The site on prostate and testis expressed protein 2 poses a mixed chemical problem. Its strands offer backbone groups for hydrogen bonding, while leucine and isoleucine side chains lie among acidic ones. An antibody Fv has to cover the greasy patches without stranding the nearby charges.

Target sequence: MFVLVMICLFCQYWGVLNELEEEDRGLLCYKCKKYHLGLCYGIMTSCVPNHRQTCAAENFYILTKKGQSMYHYSRLSCMTNCEDINFLSFERRTELICCKHSNYCNLPMGL

Starting Fv: VH: QVQLQESGPGLVKPSETLSLTCSISGVSISNTDSSWIRQSPGKGLEWIGYIINVRYTNYNPSLKSRLTISVDTSKNQFSLKITSVTAADTAVYYCASGDGTIIGLALYWGQGTPVTVSS VL: EIVLTQSPATLSVSPGGRASLSCRASQSIGGMLSWYQQKPGQAPRLVIYGASNVATDISPRFSGSRSGTDFNLTISRMQSGDFAVYFCQQDHGSSPTFGQGTKLEIK

Predicted starting complex, target first:
């Protein structure tokens, strides 16, 4: 009786640890070079981030001289040392968004 | 050490133009993003707009039709104009600046200048 | 427009205590959230960016966290200089917005 209960408790505990580790190791991210309004221009694939990576969305905005910041398209990937920041690249604003809380969390939302 | 200072009239009549200038020292305005932000009891903190690399602007859409941000690189200054002001434009106006690496972070702030719109 | 709702409006904490301030976004913003501290008569000061990164020259007693669209600022071992108004700000997409503020005061 006690041995079966202890084995079940260890299995339950081990299952929780494996689920947590598998979730981290099994995290899937979208990969797309140009994503716009629900469409990947090219092939939408998946990537598995390593320990130093997360899912990433790079949202590109065109800056105009008339005071507009207009969304252009997104790039989806697995990214090393990702941080939630905005920066300037090639005369456009890049909004970098990072996540690892769920599979395919890097789909752009609210754009 | 980066320092910003707002200047301009503290009182503006309704329907006229609010005009402010921010002087920057310790960094070249050409190498940073520069912002205007205002604060009022009714609306709290409100982003007005920013200019990046003295060239590209991003304006608050609710103000865009009345709003101009401009730069004088020879004086290391940037300016704010809001036309057709009303009492809703009464606020403390801040200029702010980043460090040129991350856009949109207000790392350095002016002291703030109160502006009242009243007849 | 992305609305940031801060709670509580006022939080009383004893010196040496721990404060937790909440900011909720009306839609997904990723981790594109900053926290600013404002003392009376002063301009705001950046304390956290990217949801969890402590700004330069800010004490590591400040930390930020995110769960979905809910964000928290935590200040441990409260010191006299930490009692101020705190604002969250999002910079997702095209139009930055601020929360209405939480006043952190001595209990």
């Amino acid at each position: 009786m006690f041995v079966l209960v202890m084995i079940c408790l260890f299995c339950q505990y081990w299952g929780v640890l494996n689920e947590l580790e598998e979730e981290d190791r099994g995290l899937l991210c979208y990969k797309c070079k140009k994503y716009h309004l629900g469409l990947c221009y090219g092939i939408m694939t998946s990537c598995v981030p390593n320990h130093r990576q997360t899912c990433a969305a790079e949202n590109f905005y065109i800056l105009t001289k008339k005071g507009q910041s207009m969304y252009h398209y997104s790039r989806l990937s697995c990214m090393t040392n990702c941080e939630d920041i905005n920066f300037l690249s090639f005369e456009r604003r890049t909004e970098l968004i990072c996540c690892k809380h769920s599979n395919y969390c890097n789909l752009p939302m609210g754009l | 050490q980066v320092q910003l200072q707002e200047s301009g009239p503290g009182l503006v009549k309704p329907s006229e133009t609010l005009s402010l200038t921010c002087s920057i020292s310790g960094v070249s305005i050409s190498n940073t993003d520069s912002s205007w932000i205002r604060q009022s009891p009714g609306k709290g903190l409100e982003w007005i707009g920013y200019i990046i690399n003295v060239r590209y602007t991003n304006y608050n859409p609710s103000l865009k039709s009345r709003l101009t941000i401009s730069v004088d690189t020879s004086k290391n200054q940037f300016s704010l104009k809001i036309t057709s002001v009303t009492a809703a434009d009464t606020a403390v106006y801040y200029c702010a600046s980043g460090d040129g690496t991350i856009i949109g972070l207000a790392l350095y702030w002016g002291q703030g200048t109160p502006v009242t719109v009243s007849s | 427009e992305i609305v940031l709702t801060q709670s509580p409006a006022t939080l009383s904490v004893s010196p040496g205590g721990r404060a937790s301030l909440s900011c909720r976004a009306s839609q997904s913003i990723g981790g594109m959230l900053s926290w600013y501290q404002q003392k009376p008569g002063q301009a705001p000061r950046l304390v956290i960016y990217g949801a969890s990164n402590v700004a330069t020259d800010i004490s590591p007693r400040f930390s930020g966290s995110r769960s979905g669209t809910d964000f928290n600022l935590t200040i441990s071992r409260m010191q006299s200089g930490d009692f101020a108004v705190y604002f969250c700000q999002q910079d997702h997409g095209s139009s930055p917005t601020f929360g209405q503020g939480t006043k952190l005061e001595i209990k």

HC and LC denote the antibody's heavy and light chains, each numbered sequentially. All structures and all shifts in binding described here are computed, and none has been checked by experiment.

At the start, HC CDR-H2 lies against target L63, G67, L88 and E91, and CDR-H3 runs along target I85 to L88. LC CDR-L1 and CDR-L3 meet target D84 to N86, R93, E95 and I97. Each candidate is built on, and compared with, the best design so far, called the working design.

## Candidate 1: LC 32

The predicted outcome of LC M32→L for engagement of the target is an improvement. Both residues at this CDR-L1 position pack against target D84, I85, E95 and I97, and the backbone of LC D91 now picks up a hydrogen bond to target R93. Leucine is branched and less flexible than methionine, so it may settle between the isoleucines at a lower cost in lost motion. The change enters the working design.

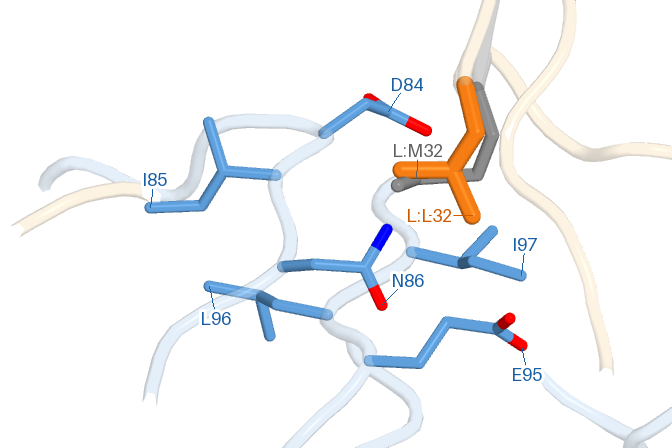
LC M32→L beside target D84, I85, E95 and I97, with the old side chain in gray, the new one in orange and target residues in blue. Throughout, dashed lines are the polar contacts of just the one model drawn; only those that persist from model to model count as bonds in the text.

## Candidate 2: LC 30 and 32

With LC G30→K and LC L32→N, the modelled interaction with the target suffers badly. No reliable bound arrangement emerges, so the new contacts are unknown. LC G30 only grazes target D84 and I97, and lysine adds considerable bulk there. Asparagine puts a polar amide where leucine covers target I85 and I97. Either could be responsible, and neither is kept.

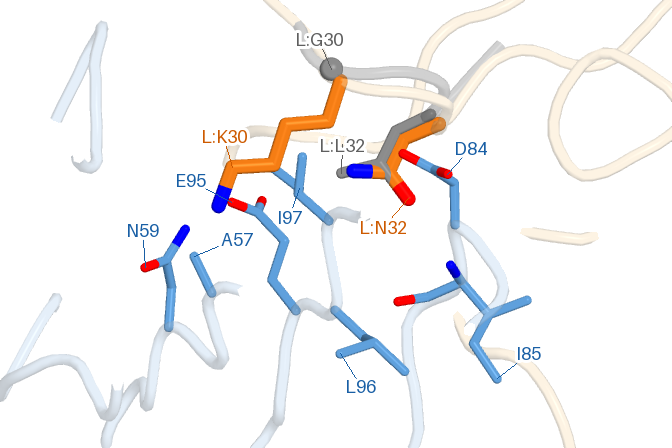
LC G30→K and L32→N near target D84, I85, E95 and I97, with the variant laid onto the earlier design's pose.

## Candidate 3: HC 59

Here HC Y59→N keeps predicted binding about steady. The backbone hydrogen bond between this CDR-H2 residue and target G67 survives. The tyrosine's packing against G67 goes, while HC N58 begins to touch target S69. The ring therefore seems dispensable, as fits a contact made through the main chain. With nothing gained, the working design retains tyrosine.

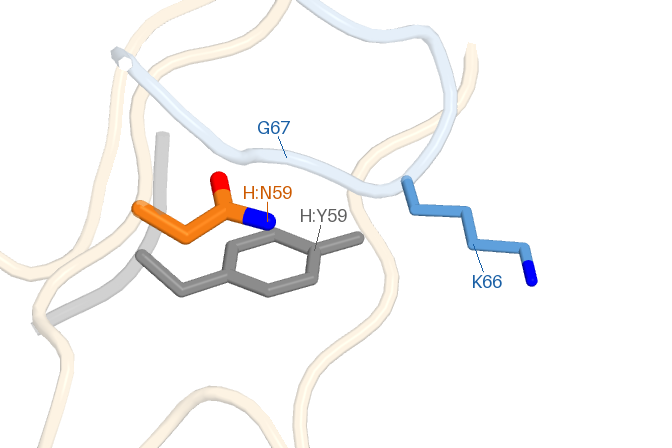
HC Y59→N next to target K66 and G67.

## Candidate 4: LC 32 and 92

The computed outcome of LC L32→A with LC H92→R is a large loss. The variant cannot be placed on the target with confidence. Alanine removes most of the side chain that covers target I85 and I97. In CDR-L3, arginine replaces a histidine that packs on and hydrogen bonds to target E95; its charge suits glutamate, but its length may not. The two effects cannot be separated, and both changes are dropped.

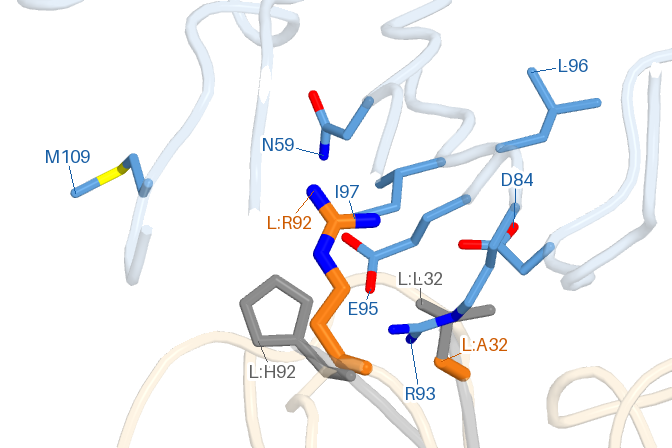
LC L32→A and H92→R near target D84, R93, E95 and I97, with the variant superimposed on the earlier design's pose.

## Candidate 5: HC 101 and 102

The interaction between the target and the variant carrying HC T101→R and HC I102→V is predicted to benefit. In CDR-H3, threonine merely brushes target N86, F87 and L88, whereas arginine reaches target E83 and forms a salt bridge. Valine, one carbon smaller than isoleucine, still packs on target I85. The charge pair is a plausible source of the gain, although neither change is tested alone. Both are carried forward.

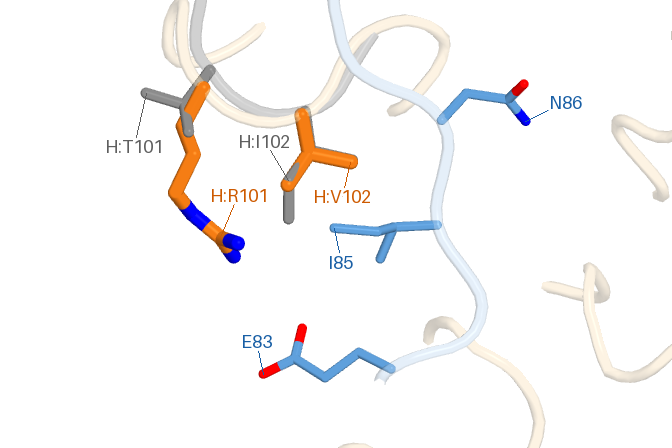
HC T101→R and I102→V beside target E83, I85 and N86.

## Candidate 6: LC 50 and 53

Here LC G50→W and LC N53→S sharply lower predicted binding. The original CDR-L2 residues make only glancing contact, glycine with target D84 and asparagine with target E83, and the variant yields no trustworthy complex. Tryptophan may be too large for a place occupied by glycine, though serine could also contribute. The working design stays as it is.

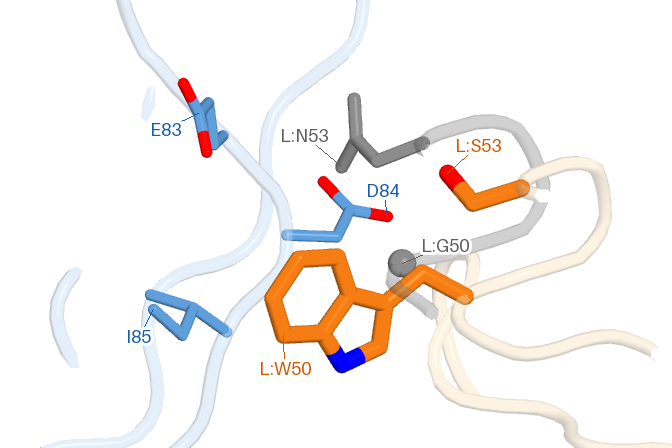
LC G50→W and N53→S near target E83, D84 and I85.

## Candidate 7: HC 56 and 57

For HC Y56→L with HC T57→V, the modelled outcome is an improvement. In the working design, the tyrosine packs on target L63 and hydrogen bonds to target E91; leucine packs on L63, L88 and E91. The threonine hydrogen bonds to the backbone of target G67, and the similarly shaped valine rests against that residue instead.

CDR-H2 thus trades hydrogen bonds for nonpolar contact. Exposed hydrogen bonds compete with water and can be worth little, which may explain why covering the target's leucines pays. The pair joins the working design, with the credit shared.

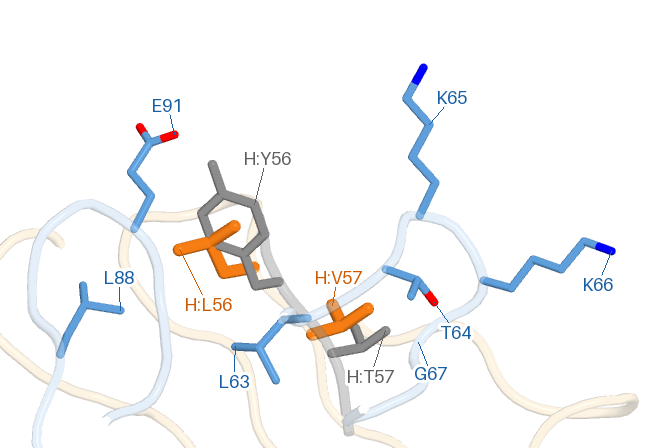
HC Y56→L and T57→V beside target L63, G67, L88 and E91.

## Candidate 8: LC 28 and 50

With LC S28→E and LC G50→R, the computed interaction suffers heavily. Position 28 has no lasting target contact as either residue. Unlike the glycine, LC R50 packs on target D84 and I85 and forms a salt bridge to E83, while LC R66 pairs with target D84. However, HC R101 loses its own bridge to E83, and LC Y49 leaves target I85.

The new arginine seems to displace existing partners. Together with the tryptophan variant, this suggests little room at LC 50, although each comes with a second change. Neither change is kept.

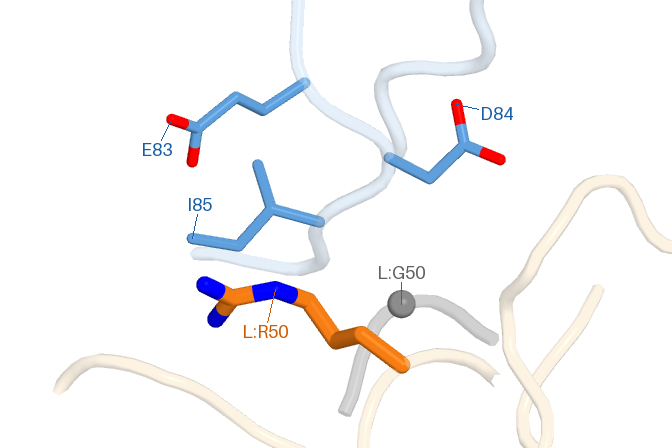
LC G50→R beside target E83, D84 and I85.

## Candidate 9: HC 59 and 103

Here HC Y59→S and HC I103→F greatly reduce predicted binding. No dependable pose is found. HC I103 normally pairs its backbone with target N86 and packs on N86 and F87, and a broad aromatic ring might disturb that fit. Since HC 59 tolerates asparagine, phenylalanine is the likelier culprit, but serine is not cleared. Both are discarded.

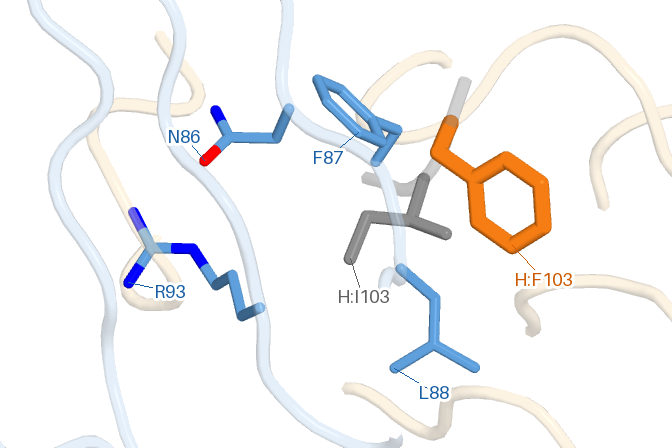
HC I103→F near target N86, F87, L88 and R93, with the variant laid onto the earlier design's pose.

## Candidate 10: LC 92

The predicted outcome of LC H92→F is a loss. Phenylalanine still packs on target E95 and extends to I97, G110 and L111, but cannot make histidine's hydrogen bond to E95. LC D91 also loses a hydrogen bond to target N86, and LC G93 its backbone bond to target R93.

New polar links form, from HC Y50 and LC D91 to target R93 and from LC S94 to target S69. They evidently do not compensate, which suggests that the original network matters more than added surface. Histidine stays.

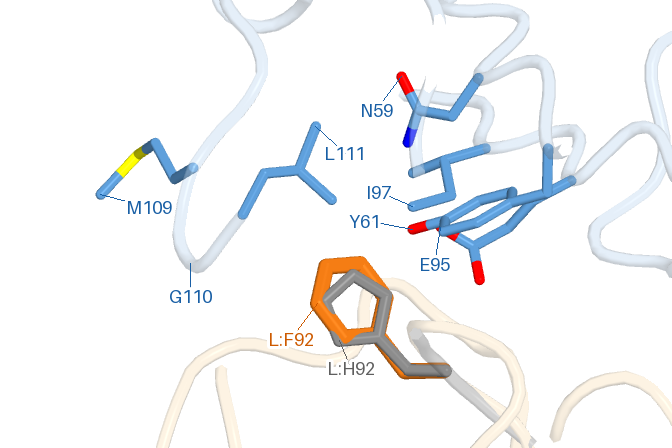
LC H92→F among target E95, I97, G110 and L111.

## Candidate 11: LC 91 and 94

The interaction between the target and the variant with LC D91→L and LC S94→L is expected to suffer greatly. Leucine 91 keeps the backbone bond to target N86 but loses aspartate's side-chain bond. Leucine 94 packs on target L63 and S69, where serine only skims S69 and R93.

The wider interface shifts too. New contacts include a backbone pairing of HC R101 with target L88, but HC V57 and Y59 lose their packing and backbone bond to target G67, and HC L56 leaves target E91. The added packing may come at the price of unseating CDR-H2. The pair is dropped.

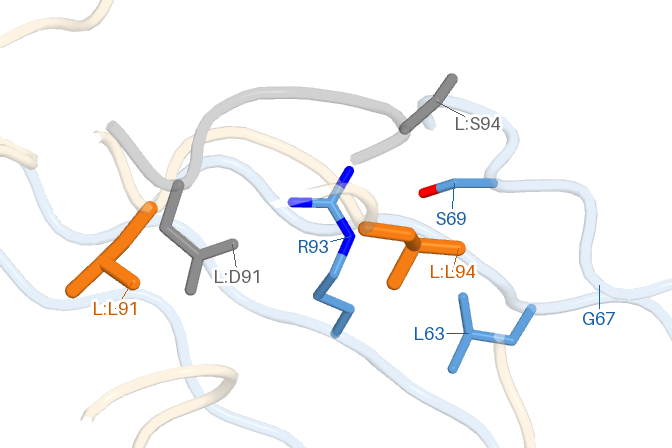
LC D91→L and S94→L with target L63, G67, S69 and R93, the old binder being laid onto the new pose.

## Candidate 12: LC 28 and 93

Here LC S28→A and LC G93→D lower predicted binding. Alanine scarcely reaches target L111. Aspartate hydrogen bonds to target Y61 and retains glycine's backbone bond to E95, but not the one to R93, which engages LC D91 and S94 instead. Meanwhile HC L56 loses target L88 and E91, and HC V57 loses target G67. A side chain at LC 93 may shift the Fv enough to loosen CDR-H2. Neither change is adopted.

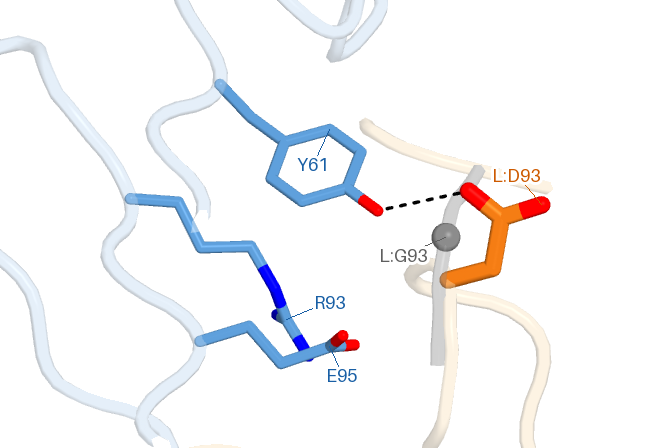
LC G93→D beside target Y61, R93 and E95.

## Candidate 13: HC 56 and LC 91

The modelled outcome of HC L56→W with LC D91→E is a loss. Tryptophan packs on target L63 and E91 but, despite its size, misses leucine's contact with L88. Glutamate preserves the backbone bond to target N86 and loses the side-chain bond, perhaps because it is one carbon too long. Either could account for the decline, and the working design keeps leucine and aspartate.

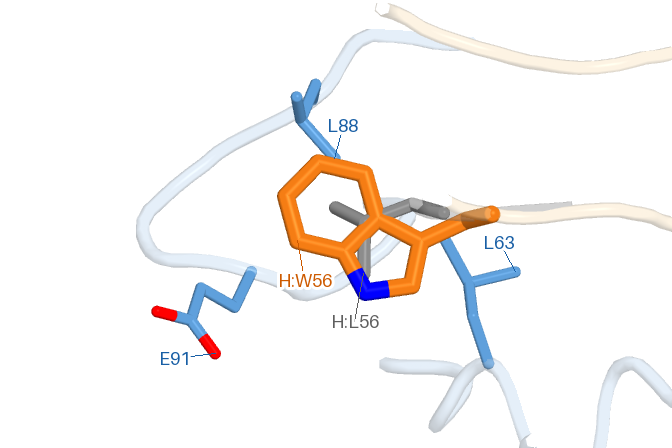
HC L56→W beside target L63, L88 and E91.

## Candidate 14: LC 49 and 91

With LC Y49→K and LC D91→E, the predicted interaction suffers severely. The framework tyrosine packs on target I85, whereas lysine finds no stable partner despite the acids nearby. Glutamate again holds target N86 only through the backbone, and the salt bridge from HC R101 to target E83 disappears. The drop exceeds that of the other LC E91 variant, hinting that the tyrosine matters. Both changes are set aside.

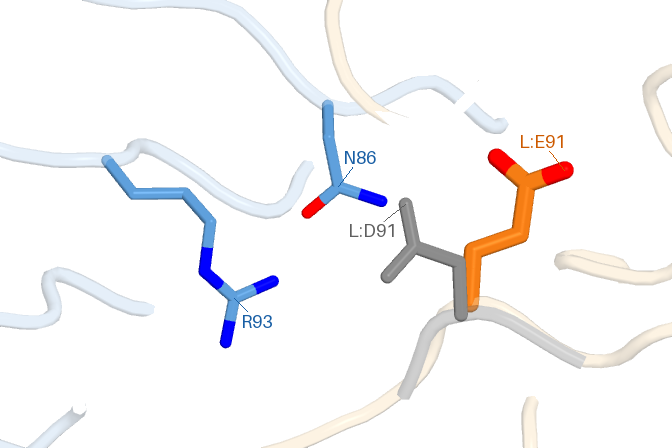
LC D91→E near target N86 and R93.

## Candidate 15: HC 105 and LC 30

Here HC L105→G and LC G30→V strongly lower computed binding. No convincing complex results. HC L105 has no steady target contact, so contacts cannot explain any effect there, though it may support CDR-H3. Valine, like the earlier lysine, could crowd LC 30 near target D84 and I97 or disfavor a backbone shape open to glycine. Neither is kept.

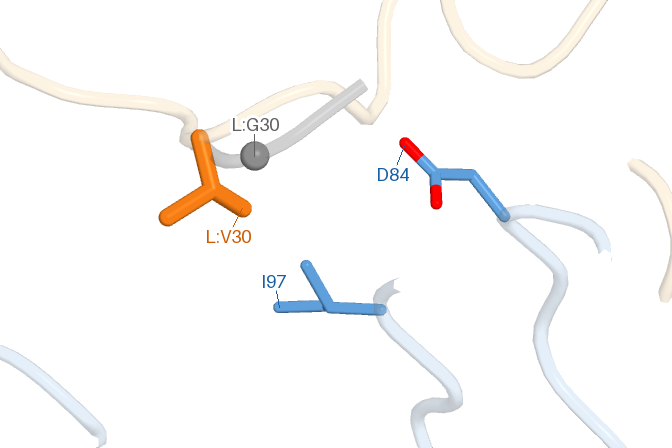
LC G30→V near target D84 and I97.

## The resulting design

The best design overall is candidate 7, which combines LC M32→L with HC Y56→L, T57→V, T101→R and I102→V. Its predicted binding is far better than that of the starting Fv, and its interface is modelled with confidence.

Final Fv: VH: QVQLQESGPGLVKPSETLSLTCSISGVSISNTDSSWIRQSPGKGLEWIGYIINVRLVNYNPSLKSRLTISVDTSKNQFSLKITSVTAADTAVYYCASGDGRVIGLALYWGQGTPVTVSS VL: EIVLTQSPATLSVSPGGRASLSCRASQSIGGLLSWYQQKPGQAPRLVIYGASNVATDISPRFSGSRSGTDFNLTISRMQSGDFAVYFCQQDHGSSPTFGQGTKLEIK

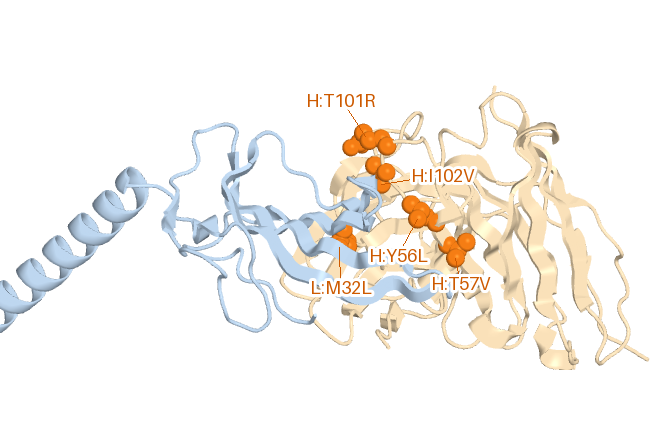
The whole final complex, with the target in pale blue, the binder in pale orange and side chains that differ from the start as orange spheres.

## What the target wants

The predictions favor moderately sized aliphatic side chains on the target's nonpolar patches: HC L56 on target L63 and L88, HC V57 on G67, HC V102 on I85, HC I103 on N86 and F87, and LC L32 on I85 and I97. LC Y49 adds an aromatic contact with target I85. Arginines suit the flanking acids, with HC R101 pairing with target E83 and the unchanged HC R55 with target E91.

The favored designs also preserve backbone hydrogen bonds from HC 59 to target G67, HC I103 to N86, LC G31 to D84 and LC G93 to R93 and E95. Short polar side chains complete the network, LC D91 at target N86 and LC H92 at target E95.

The predictions argue against replacing the glycines at LC 30, 50 and 93, making LC 32 tiny or polar, and putting large rings at HC 56 or 103, although most of this evidence comes from paired changes. They also disfavor new contacts that displace existing ones, whether a second arginine competing for target E83 or extra nonpolar bulk that costs CDR-L3 its hydrogen bonds.